The binder covers a surface of a DUF402 domain-containing protein from a Dehalococcoidia bacterium that consists mainly of strands and loops, with a small helical portion. The binder itself is a helical minibinder of 67 residues. All structures and binding effects here are model predictions, and experiments might show otherwise.

Target sequence: MPPDRIRVDFRKYPDAQHWQYDLLWLAEDEYGTWLWGPPGTLAQRSDEPPIAFESTNLKLVTDDWWAGIWQETGEPEIYVDIATPPVRSEGRVTMIDLDLDVVRLRSGAVRVLDEDEFAEHQVELGYPRELIEGARASCESVRAMLERNEEPFATVAPARLAEALALQEVPASPEQPPGRA

Starting binder sequence: QEEFTPEEHKEFWALFFQLLRMKRKGNKEAARALQKYFQEFIDEEDPEGKKEILKKAKAAVEEAKKQ

At the start, binder helix 1 presents H9, W13, F17 and L20 to the target, helix 2 presents Q35, F38, Q39, I42 and D43, and helix 3 adds K50. Each trial edits the template, meaning the best design so far, and is compared with it.

Trial 1 sets F17R against the template, and predicted binding favors the template by a wide margin. In helix 1, F17 rests against target W65, E130 and L131. With arginine there, the binder cannot be placed reliably, which suggests that a flexible, charged side chain is a poor substitute for a ring beside tryptophan and leucine.

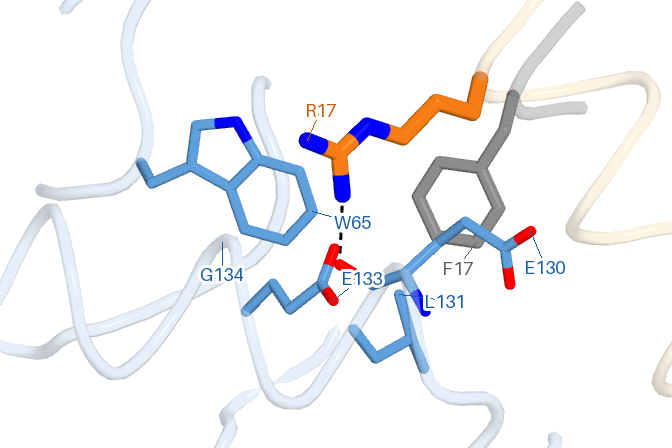
F17R near target W65, E130 and L131, with the old side chain gray, the new one orange and target residues blue. The close-ups each come from a single predicted structure, whose polar contacts are dashed; the discussion ignores those that don't recur across predictions.

In trial 2, modelled binding by the L20V and D43P variant falls far short of the template's. The shorter valine in helix 1 loses steady contact with target P85, while proline in helix 2 touches target R92 without the salt bridge that D43 makes. The binder shifts, gaining contacts with target Y13 and D15 but losing interactions with T84, T94 and the R88 backbone. Proline may also strain the helix, although neither edit is tested alone.

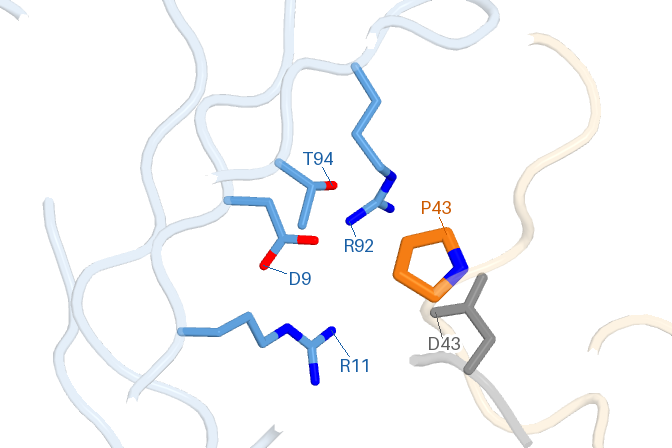
D43P with target D9, R11, R92 and T94.

The W13I variant of trial 3 is expected to bind less tightly than the template. Binder W13, in helix 1, spans target Y13, T84, I96 and L131. Isoleucine keeps target Y13 and picks up P128 but gives up the rest, so a small, branched side chain appears to cover this patch less well than an aromatic one.

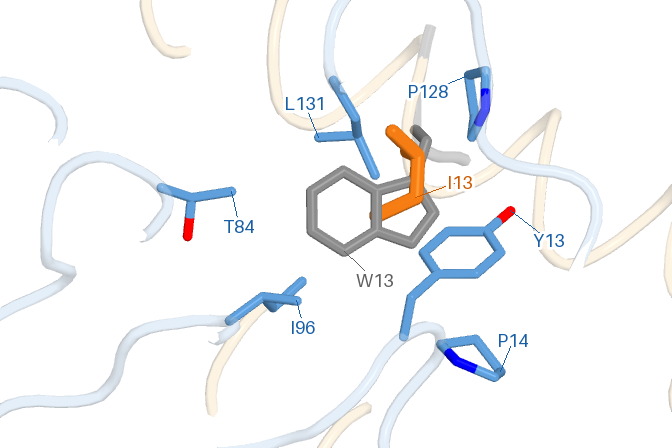
W13I among target Y13, T84, I96, P128 and L131.

After F17H and F38M in trial 4, computed binding is much worse than that of the template. The edits replace the phenyl rings that face target W65 and L131 from helix 1 and target V87, T94 and I96 from helix 2, and no dependable bound arrangement emerges. Histidine is more polar and methionine more flexible than phenylalanine, so either could loosen the packing.

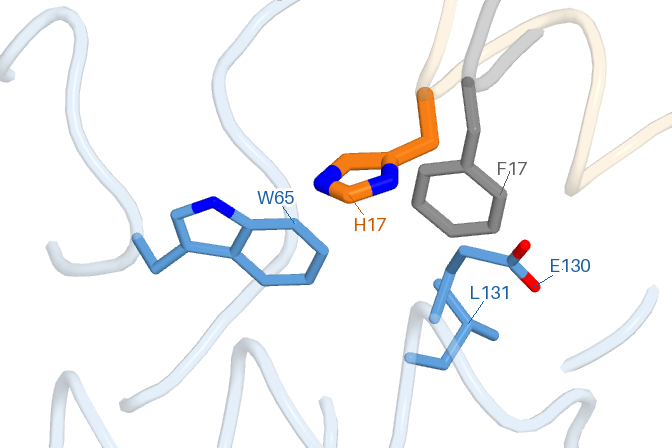
F17H beside target W65, E130 and L131.

Trial 5 introduces D43W, and the predicted outcome is a large loss of affinity. Tryptophan lies against target R92 but cannot pair with its charge as aspartate does, and binder W13 also loses contact with target T84. Added bulk seems not to compensate for the missing salt bridge.

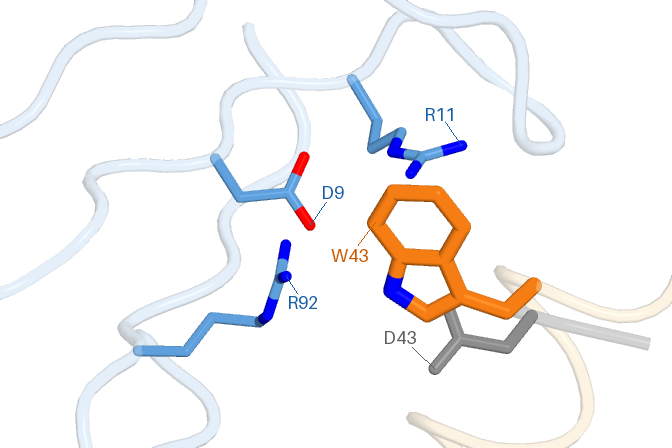
D43W with target D9, R11 and R92.

In trial 6, D43Q is predicted to leave the binder less able to bind than the template. Glutamine is polar but neutral, and it only grazes target D9, R11 and R92. Every replacement tried here removes the negative charge and belongs to a poorer variant, which points to the pairing with target R92 as the useful feature.

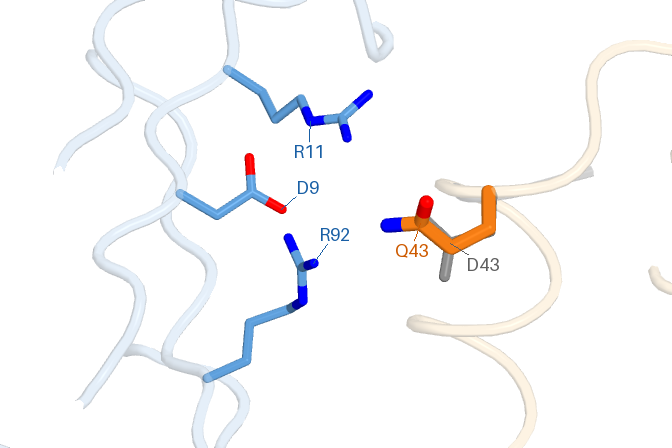
D43Q near target D9, R11 and R92.

Trial 7 compares R24K plus I42V with the template, and predicted binding is roughly tied. In helix 1, R24 merely brushes target D63 and D64, and lysine finds no lasting partner. In helix 2, valine keeps the contacts of I42 with target R11 and D15, and its backbone adds a hydrogen bond to R11. These conservative edits appear to disturb little, and neither is carried forward.

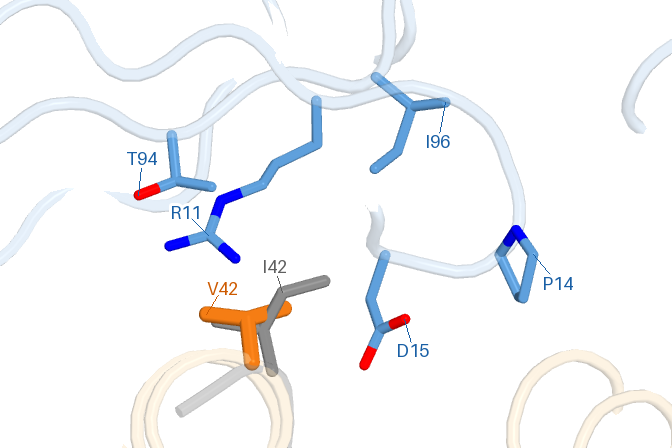
I42V with target R11, D15 and T94.

In trial 8, computed binding by the H9Y and Q35E variant surpasses that of the template. Tyrosine in helix 1 sits against target P14, as histidine does. Glutamate in helix 2 contacts target R88 and S89, whereas glutamine contacts V87 and R88 and hydrogen-bonds to the R88 backbone. A larger ring on the proline or a negative charge near the arginine could each help, but their effects cannot be separated. Both edits enter the template.

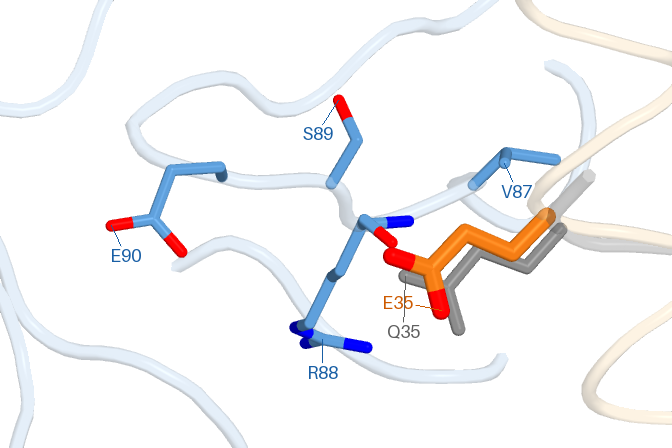
Q35E alongside target V87, R88 and S89.

The W13Y variant of trial 9 is expected to bind more tightly than this updated template. There, binder W13 touches target Y13 and I96 and hydrogen-bonds to the backbone of target P14. The new tyrosine retains that bond and the contact with target Y13, while exchanging I96 for packing against P14. Given the isoleucine result, the site seems to suit an aromatic ring that carries a hydrogen-bond donor. W13Y is carried forward.

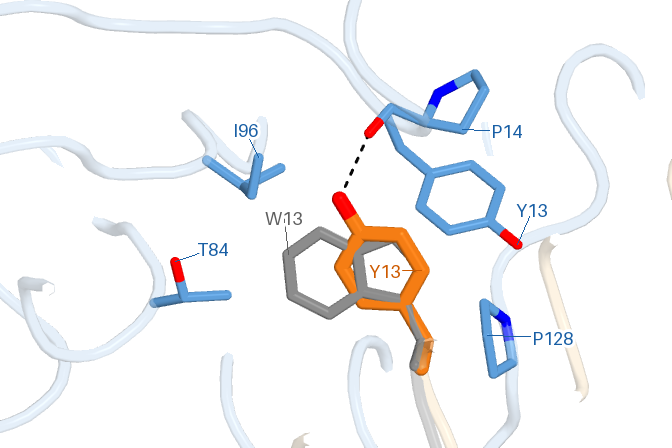
Binder edit W13Y with target Y13, P14 and I96.

After R24K alone in trial 10, modelled binding is on par with that of the template. Binder R24 now hydrogen-bonds to the backbone of target D63, and lysine gives this up without settling on another partner. Elsewhere, binder F16 gains contact with target T84. The bond may be worth little, or the new contact may offset its loss. The template keeps R24.

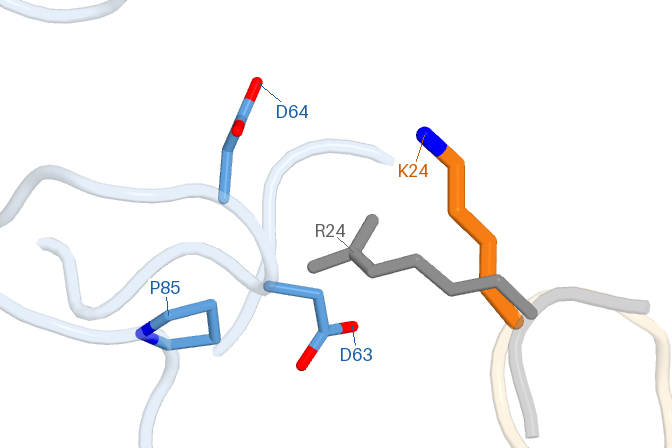
R24K near target D63, D64 and P85.

Trial 11 weighs F38L against the template, with a large predicted advantage to the template. F38 reaches across target strand residues V87, T94 and I96, whereas leucine reaches only V87. A new salt bridge between binder R24 and target D64 does not rescue the variant. Hydrophobic character alone appears insufficient at a site that accommodates a broad, flat ring.

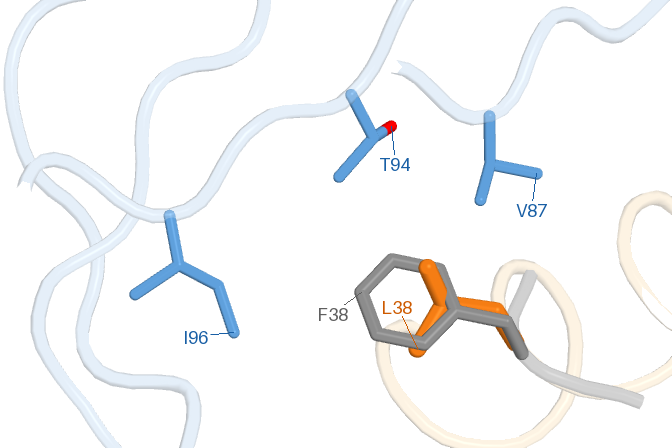
F38L facing target V87, T94 and I96.

In trial 12, predicted binding by the K10D and F38Y variant trails far behind the template's. Binder position 10, in helix 1, only skims the target with either residue. Tyrosine at position 38 keeps target V87 and T94 but loses I96, which binder Y13 now touches. The added hydroxyl may be unwelcome on this largely nonpolar patch, although the charge reversal at position 10 could also contribute.

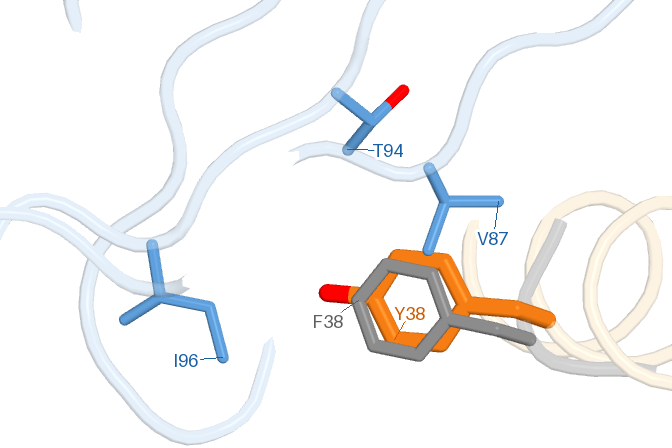
F38Y with target V87, T94 and I96.

Trial 13 combines Q39K and I42A, and the variant is expected to bind far less tightly than the template. In helix 2, Q39 touches target R92 and hydrogen-bonds to T94, while I42 lies against target R11, D15 and T94. The edited binder has no well-defined position on the target. Lysine may be repelled by the nearby arginine, and alanine removes packing surface, but the share of each is unknown.

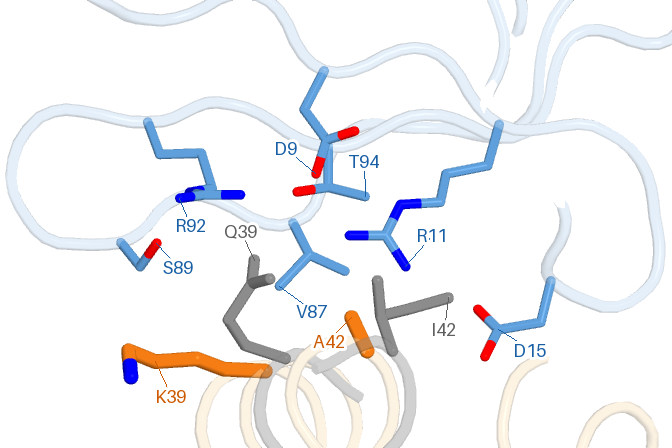
I42A and Q39K among target R11, D15, R92 and T94.

After Q39Y in trial 14, computed binding is better than that of the template. Tyrosine lies along target V87, R88, S89, R92 and T94, keeps a hydrogen bond to T94, and adds bonds to the backbones of V87 and T94. Binder F38 loses contact with target I96, but the wider coverage of the strands and the anchored hydroxyl plausibly outweigh this. Q39Y joins the template.

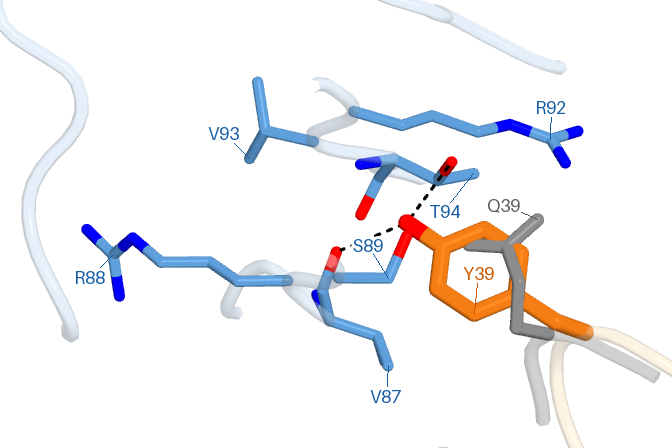
Q39Y with target V87, R88, S89, R92 and T94.

Trial 15 introduces F16M, and the predicted outcome is essentially unchanged affinity. F16, in helix 1, touches target V87, while methionine makes no persistent contact. Binder L34 meets V87 in the variant, which may explain why the ring is dispensable. The edit is not retained.

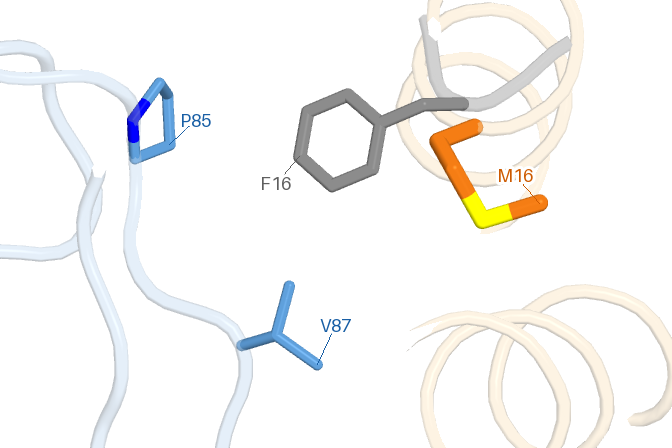
F16M beside target P85 and V87.

In trial 16, R24K is predicted to leave the binder about as able to bind as the current template. The hydrogen bond to the backbone of target D63 again disappears, this time with no gain elsewhere. This strengthens the inference that the bond to this loop contributes little.

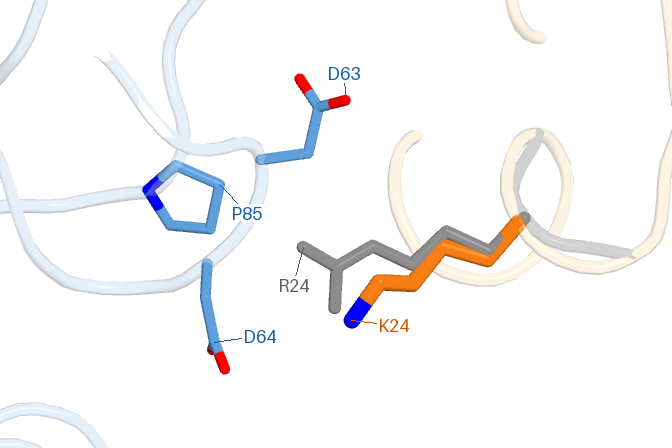
R24K with target D63, D64 and P85.

Trial 17 sets F17Y against the template, and modelled binding strongly favors the template. Tyrosine stays against target W65 and E130 but loses L131. The salt bridge between binder R21 and target E130 also breaks, while binder K10 gains contact with target G126. Together with the arginine and histidine variants, this suggests that the site tolerates added polarity poorly, even when the ring is preserved.

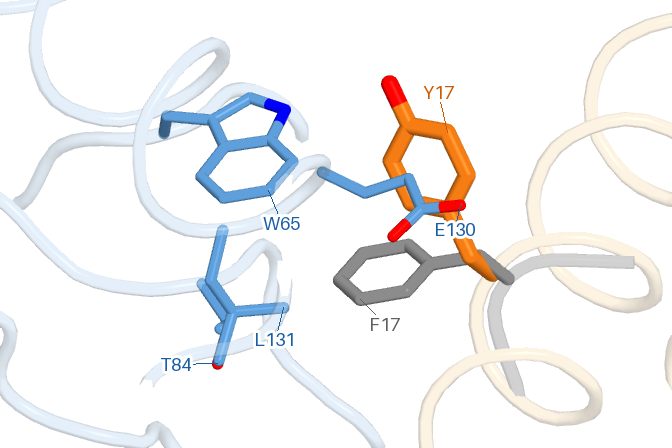
F17Y near target W65, E130 and L131.

The best design overall carries H9Y, W13Y, Q35E and Q39Y. It is predicted to bind far better than the starting design, and its interface is modelled with confidence.

Final binder sequence: QEEFTPEEYKEFYALFFQLLRMKRKGNKEAARALEKYFYEFIDEEDPEGKKEILKKAKAAVEEAKKQ

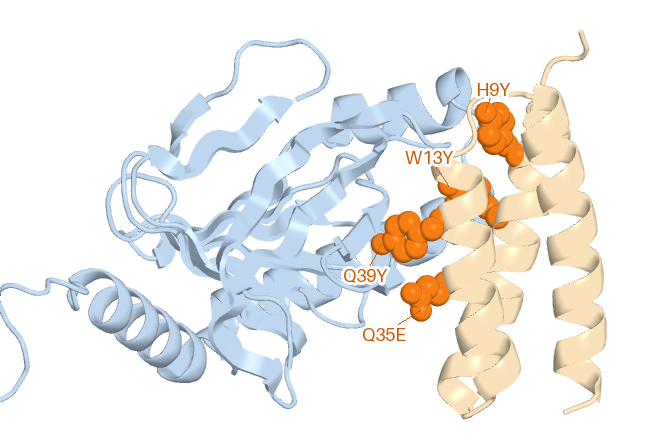
The final complex, with the target pale blue, the binder pale orange and the side chains that differ from the start as orange spheres.

For this target, the predictions favor an aromatic face across binder helices 1 and 2, supported by complementary charges. Phenylalanine is preferred at binder position 17, against target W65 and L131, and at position 38, against target V87 and T94. Tyrosine is favored where its hydroxyl can reach the target backbone, at position 13 by target P14 and at position 39 by target V87 and T94. Aspartate is preferred at position 43, paired with target R92. Binder Y9 and E35 are supported only as a pair, while methionine at 16, lysine at 24 and, alongside that lysine, valine at 42 are tolerated. The predictions argue against polar or charged residues at 17, smaller aliphatic side chains at 13 or 38, and removal of the negative charge at 43. They also disfavor L20V with D43P, K10D with F38Y, and Q39K with I42A.